The starting design is an 84-residue helical minibinder that lies against a YCII-related domain-containing protein from Bacteroidota, mainly through its second helix.

Target sequence: MKEQYLLIARDGKDAGAEERRLNVRPRHLDKIRELKRSGEFLFGGAILDESGIMRGSMILYEVSDRARLDEILKDEPYISGGVWKDIEIVPFRLAKTDF

Starting binder sequence: EKEYTFTKEQVDNLGRFAEEDEDNLKQVAHILLKKAKNYKFSEKGKKQLIDLAEFAIELFKKYDDKKAKKLEKELKALVKELKK

Folding the sequences together gives this model.
Amino acid sequence: MKEQYLLIARDGKDAGAEERRLNVRPRHLDKIRELKRSGEFLFGGAILDESGIMRGSMILYEVSDRARLDEILKDEPYISGGVWKDIEIVPFRLAKTDF
Amino acid sequence: EKEYTFTKEQVDNLGRFAEEDEDNLKQVAHILLKKAKNYKFSEKGKKQLIDLAEFAIELFKKYDDKKAKKLEKELKALVKELKK
């Protein structure tokens, strides 16, 4: 039985936040590709400000349980690299819209 | 008081990131514009800034959304000012 969790994260507001995200992003995307291969990443993307600049992230995970998500997050480059400063995680159910 | 100069690694990475996708390109443009506003550049740093901005301007030709065009215009204005 798989569980879905929605992560909504916001980057720091300090002067270095935008460059920090850019520098860490290749490692983040490598991890996302790994999770896509394991079926644990369903979709996600950058949260943009009004000017189109990346300021945060949204990710829908599908995992066996919350403990597995916690393991994934321990390896998340945006967390270890200090990109995400505000993180909310909620249980989620993706709506079925393939009528 | 210290004058800013990019490291070779910064220049190479910013150029590579800008080529990867439109979101990276916009991020690179924003970083360049912000550094231009907040730092005094050495002569070498100014040349690097111009080169990176011109590279980004060329890449922006692939995109036609309003936000991309705004950033492209801002970079063109920056380059013009730096070459005075």
């Amino acid at each position: 039985m798989k569980e879905q969790y929605l992560l909504i994260a916001r980057d720091g507001k300090d002067a270095g936040a935008e460059e920090r995200r850019l520098n860490v992003r290749p490692r983040h995307l490598d991890k996302i590709r790994e999770l896509k291969r394991s079926g644990e990443f369903l979709f996600g993307g950058a949260i943009l400000d009004e000017s189109g600049i990346m300021r945060g992230s949204m990710i829908l995970y599908e995992v066996s349980d919350r403990a597995r998500l916690d393991e994934i997050l321990k390896d998340e480059p945006y967390i270890s690299g200090g990109v995400w400063k505000d993180i909310e995680i909620v249980p989620f159910r993706l709506a079925k819209t393939d009528f | 008081e210290k004058e800013y100069t990019f490291t070779k690694e910064q220049v190479d990475n910013l150029g590579r990131f800008a080529e990867e996708d439109e979101d990276n390109l916009k991020q690179v443009a924003h970083i360049l514009l912000k550094k231009a506003k907040n730092y005094k550049f050495s002569e070498k740093g100014k040349k690097q800034l111009i080169d990176l901005a011109e590279f980004a301007i060329e890449l922006f030709k692939k995109y036609d959304d309003k936000k991309a065009k705004k950033l492209e215009k801002e970079l063109k204005a920056l380059v013009k000012e730096l070459k005075k």

Binder helix 2 follows a target helix: K34 and K35 form salt bridges with target E18 and E19, respectively, I31 rests against target E18, E19 and L22, and H30 and N24 hydrogen-bond to target E18 and R25, respectively. Binder Q27 bonds to the backbone of both target E18 and M54, a loop residue. On the flanks, binder F17 covers target L22, N23 and P26, binder D21 pairs with target R25, and binder K67 reaches the target loop at E50 and S51. Nothing here is measured; all structures and outcomes are computed predictions. Each mutant is compared with the template, the best design up to that point.

## Mutant 1: L14Y

For binding to the target, L14Y is predicted to be beneficial. The leucine in binder helix 1 only grazes target L22, whereas tyrosine lies against target E19 and L22 and hydrogen-bonds to E19. Binder V28 also gains contact with target L22. A longer side chain with a polar tip probably suits this partly greasy, partly acidic patch. L14Y enters the template.

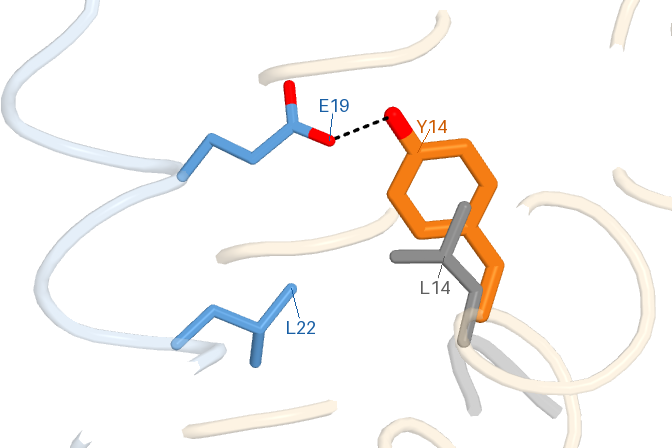
L14Y beside target E19 and L22, with the old side chain in gray, the new one in orange and target residues in blue. The close-ups each come from a single predicted structure, whose polar contacts are dashed; the text follows the consensus of the predictions, so the two can differ.

## Mutant 2: D23F

The predicted affinity with D23F is essentially unaltered. In binder helix 2, phenylalanine keeps the aspartate's contact with target M54 and extends to target L48, while binder K34 gains a hydrogen bond to the backbone of target A15. These additions bring no evident benefit, and the template stays as it is.

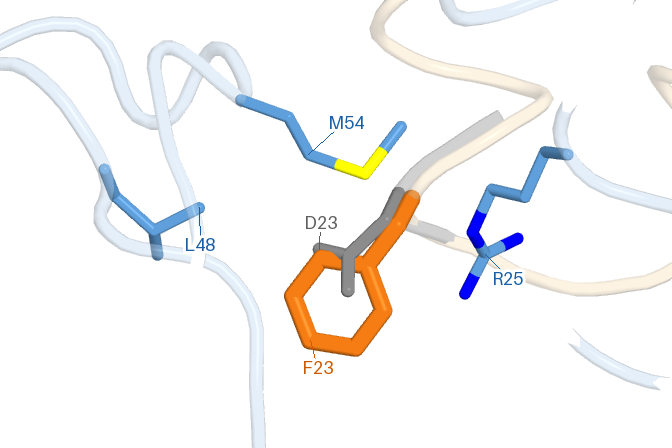
D23F with target R25, L48 and M54.

## Mutant 3: Y14D

Incorporating Y14D is expected to reduce affinity sharply. The mutant cannot be placed reliably on the target, so its contacts are unknown. Aspartate plausibly gives up the tyrosine's packing and brings a negative charge near target E19. The template retains Y14.

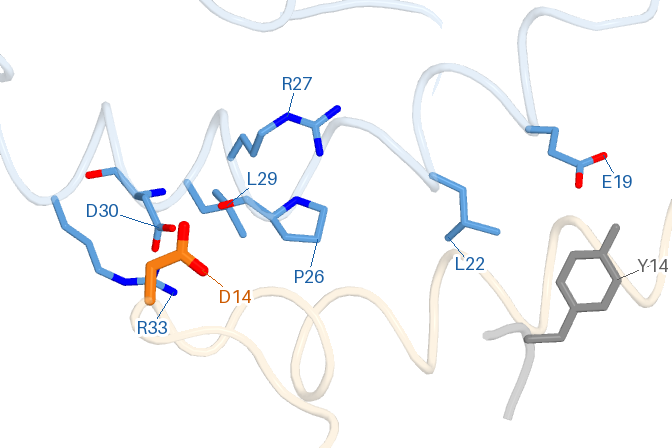
Y14D laid onto the earlier design's pose, with target residues including E19, L22 and P26.

## Mutant 4: K34S

The computed outcome of K34S for engagement of the target is little or no change. Serine loses the salt bridge to target E18 and finds no lasting partner, while binder Q27 shifts its hydrogen bond from the backbone of E18 to the side chain. The bridge appears dispensable, but the replacement is not carried forward.

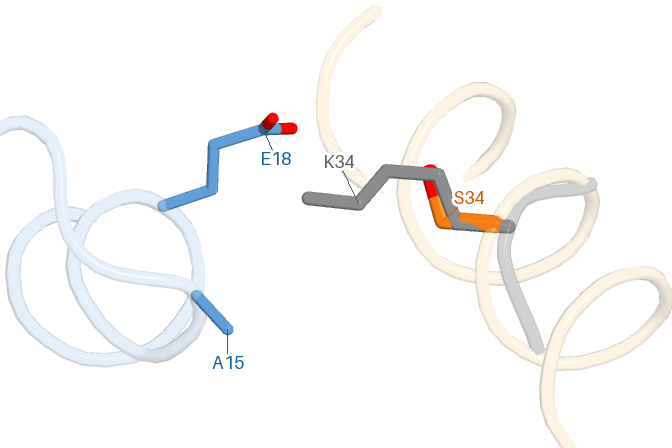
K34S with target A15 and E18.

## Mutant 5: I31N

Modelled binding under I31N is severely impaired. Isoleucine in binder helix 2 lies against target E18 and E19, and with asparagine no dependable bound arrangement emerges. A nonpolar side chain may be needed to cover the carbon stems of those glutamates or to support the binder's own fold. I31 stays.

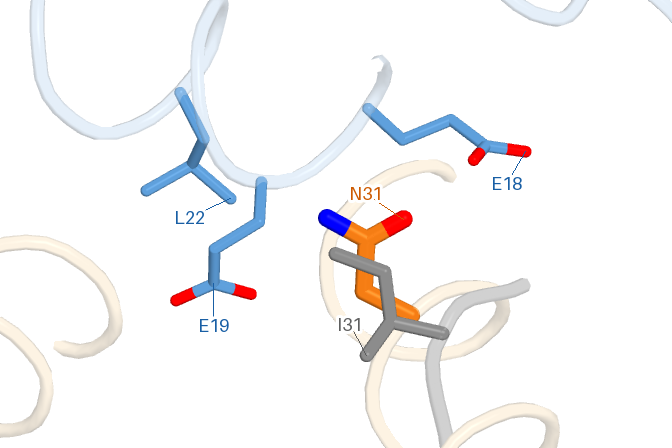
I31N with target E18, E19 and L22.

## Mutant 6: K67N

Examined in silico, K67N looks like an upgrade. Lysine in binder helix 4 touches target E50 and S51 and hydrogen-bonds to the E50 backbone; asparagine sits against S51 and bonds to its backbone instead. A short amide may satisfy this loop with less flexibility to surrender. K67N joins L14Y in the template.

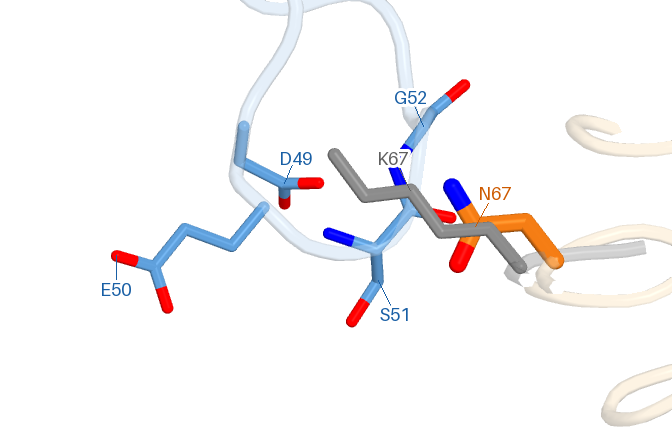
K67N with target D49, E50, S51 and G52.

## Mutant 7: K62G

For binding to the target, K62G is predicted to be inconsequential. Neither lysine nor glycine at this site in binder helix 3 makes a persistent target contact, which probably explains the tolerance. The template is unchanged.

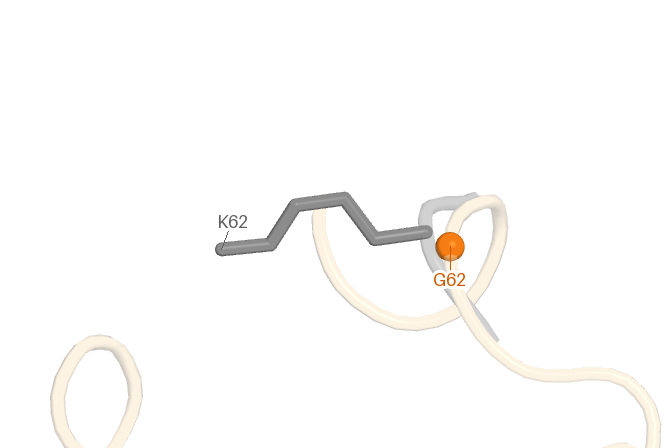
K62G, with no target residue near enough to draw.

## Mutant 8: N24W

The predicted affinity with N24W is compromised. Asparagine in binder helix 2 touches target L22 and hydrogen-bonds to target R25; tryptophan spreads over target R21, L22, R25 and M54 but lacks that bond. Binder E20 replaces D21 as a salt-bridge partner of R25, and binder Y14 and F17 lose their packing against target E19 and N23, respectively. The extra surface apparently fails to repay the disturbed polar network. N24 is kept.

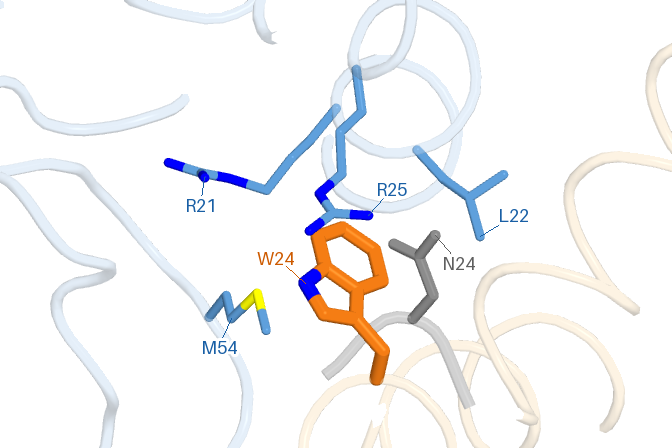
N24W with target R21, L22, R25 and M54.

## Mutant 9: Q27Y

Incorporating Q27Y is expected to reduce affinity. Tyrosine touches more of the target, including R21 and I53, and retains the backbone hydrogen bond to target E18, but not the one to M54. Binder F17, D23 and N24 lose contact with target N23, M54 and L22, respectively, although binder E20 gains a salt bridge to target R25. Glutamine's link between the target's helix and loop seems worth more than bulk, and the template keeps it.

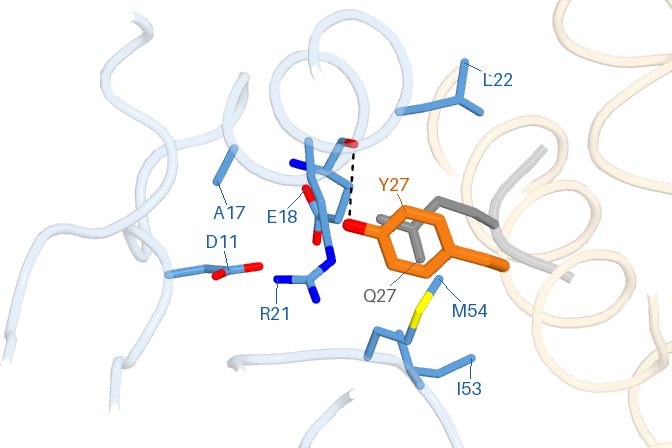
Q27Y with target residues including E18, R21, L22, I53 and M54.

## Mutant 10: D23H

The computed outcome of D23H for engagement of the target is a loss. Histidine keeps the contact with target M54 and adds target L48, just as phenylalanine does without penalty on an earlier template. The contacts therefore do not explain the loss. D23 stays.

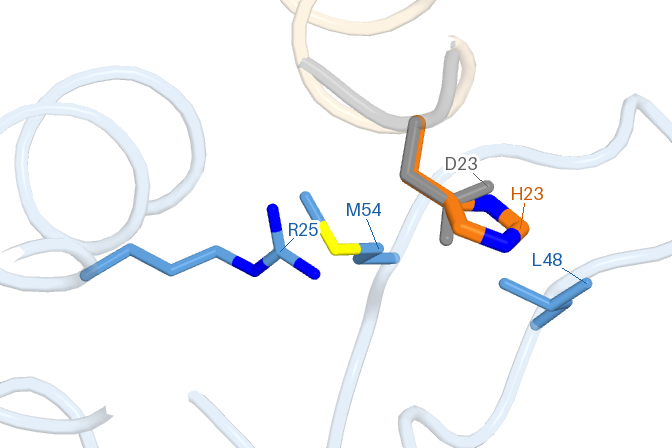
D23H with target R25, L48 and M54.

## Mutant 11: K26M

Modelled binding under K26M is improved. Lysine in binder helix 2 merely brushes target G52 and I53, whereas methionine settles onto both. Binder N67 also gains contact with target G52 and a hydrogen bond to the backbone of target E50. An uncharged, flexible side chain likely fits this nonpolar stretch of loop better. K26M is added to the template.

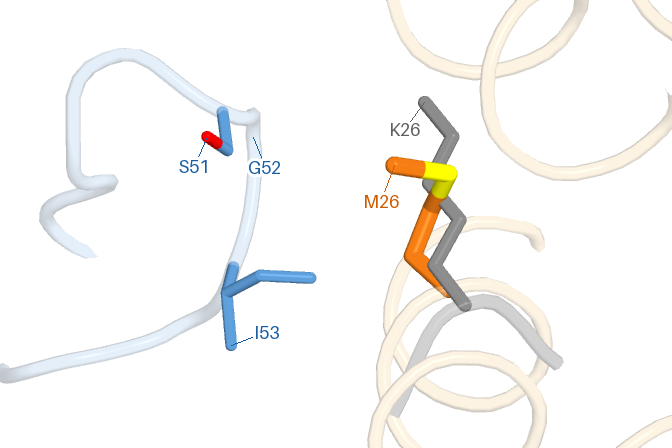
K26M with target S51, G52 and I53.

## Mutant 12: F55K

Examined in silico, F55K looks neutral. The change from aromatic to charged is considerable, but neither side chain in binder helix 3 engages the target consistently. The replacement is not retained.

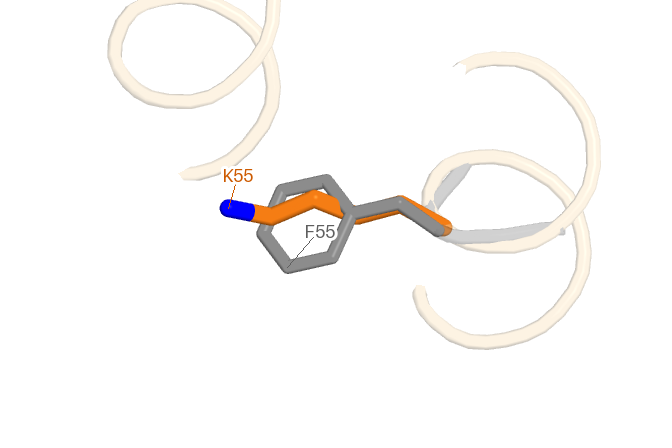
F55K, with no target residue within drawing range.

## Mutant 13: K44E

For binding to the target, K44E is predicted to make little difference. This charge reversal in binder helix 3 has no stable target partner before or after. Binder I31 picks up contact with target L22, to no evident effect. The template keeps K44.

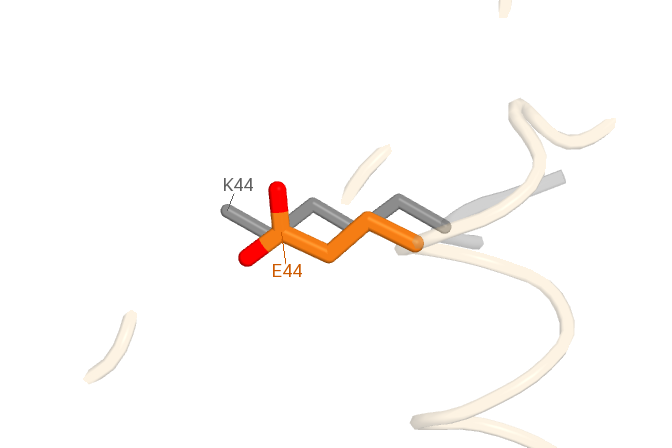
K44E, with no target residue close enough to show.

## Mutant 14: Q27D

The predicted affinity with Q27D is heavily compromised. Aspartate still touches target M54, but loses the backbone hydrogen bonds to target E18 and M54 and puts a negative charge close to E18. Binder F17 also leaves target P26. As with tyrosine, the helix-to-loop link is broken, and repulsion probably adds to the cost. Q27 is kept.

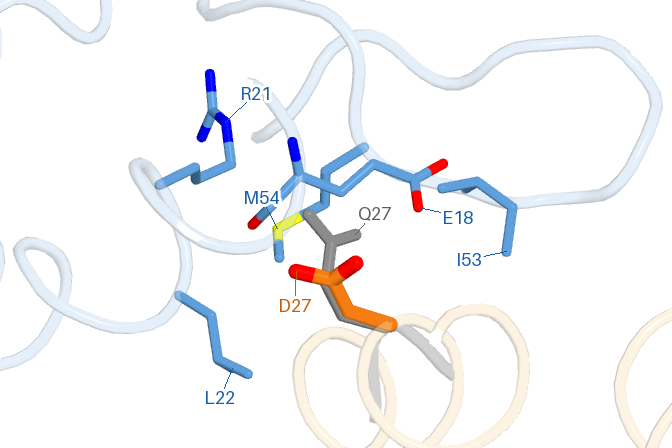
Q27D with target E18, R21, L22, I53 and M54.

## Mutant 15: N24I

Incorporating N24I is expected to reduce affinity greatly. Isoleucine stays against target L22 and R25 and reaches M54, but its side chain cannot hydrogen-bond to R25. Binder D21 and D23 lose their salt bridges to that arginine, and binder F17 leaves target N23. Gains elsewhere, including a bridge from binder E20 to R25, evidently do not compensate. The template is unchanged.

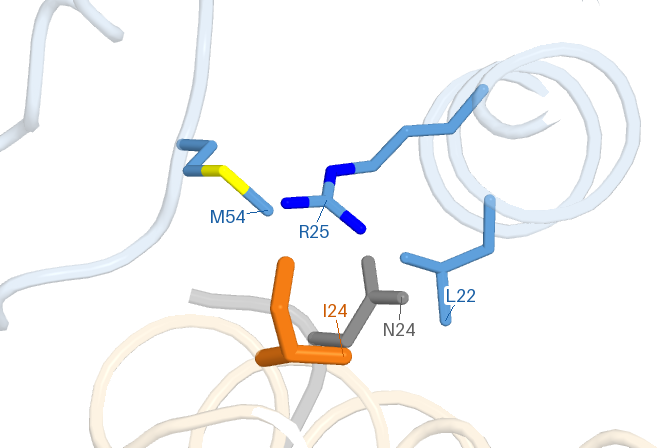
N24I with target L22, R25 and M54.

## Mutant 16: N24L

The computed outcome of N24L for engagement of the target is a large loss. Leucine touches only target R25, without a hydrogen bond. Despite some new contacts further along helix 2, the salt bridges from binder D21 and D23 again disappear, as does the contact of binder F17 with target N23. Together, the tryptophan, isoleucine and leucine mutants suggest that asparagine holds R25 in place for its acidic partners. N24 stays.

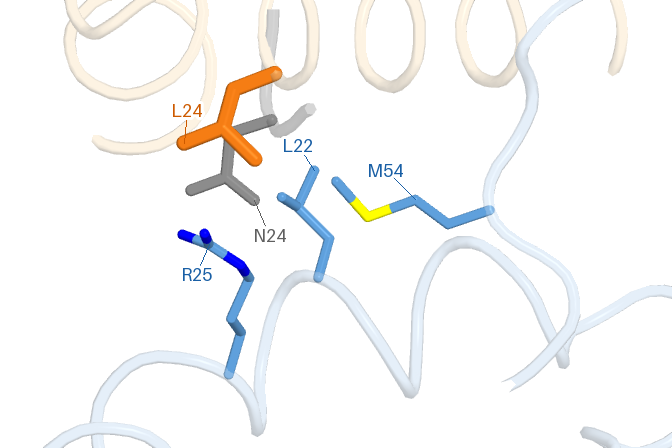
N24L with target L22, R25 and M54.

## Mutant 17: L71I

Modelled binding under L71I is preserved. Both isomers only skim target I53 from binder helix 4, so the interface presumably senses little difference. The replacement is not carried forward.

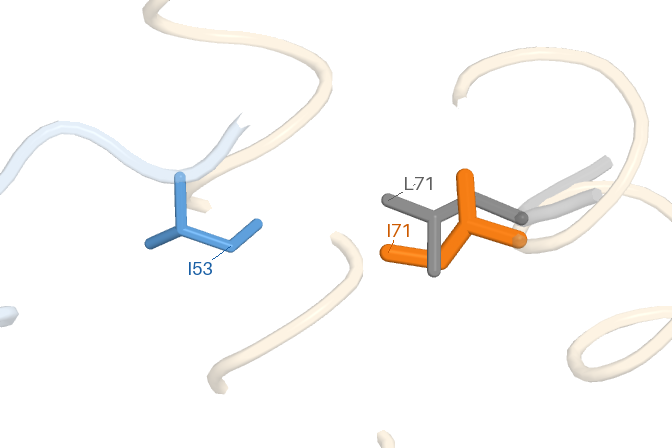
L71I with target I53.

## The resulting design and the target's preferences

The best design combines L14Y, K26M and K67N. It is predicted to bind far better than the starting design, and its interface is modelled with confidence.

Final binder sequence: EKEYTFTKEQVDNYGRFAEEDEDNLMQVAHILLKKAKNYKFSEKGKKQLIDLAEFAIELFKKYDDKNAKKLEKELKALVKELKK

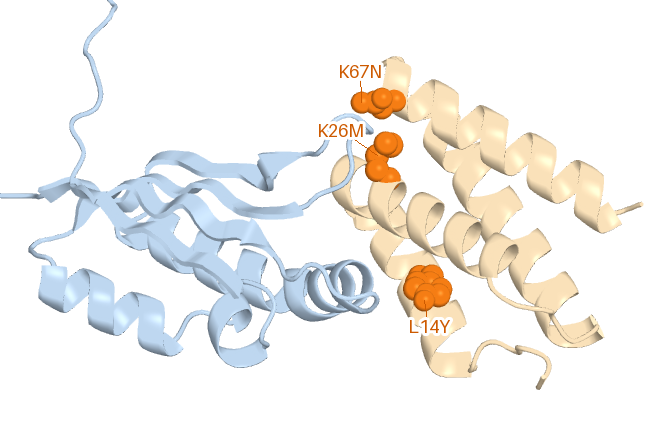
The whole final complex, with the target in pale blue, the binder in pale orange and the side chains introduced by L14Y, K26M and K67N as orange spheres.

The predictions favor a binder with precise polar contacts at its center and packing around them. Binder position 24 calls for asparagine, bonded to target R25 alongside binder D21 and D23, and position 27 for glutamine, spanning the backbones of target E18 and M54. Along the target helix, the favored binder residues are tyrosine at 14, against target E19 and L22, and nonpolar isoleucine at 31. Against the target loop from E50 to I53, they are methionine at 26 and a short amide at 67. Binder F17, D21, V28, H30 and K35 also make contacts, but their side-chain preferences are untested.

The predictions disfavor trading the amides at binder positions 24 and 27 for hydrophobic or aromatic bulk, placing aspartate at 14 or 27 near the target's glutamates, and introducing asparagine at 31 or histidine at 23. The replacements tried at 34, 44, 55, 62 and 71 matter little. Added contact is favored where it leaves the central hydrogen bonds intact, and even there it does not guarantee a gain.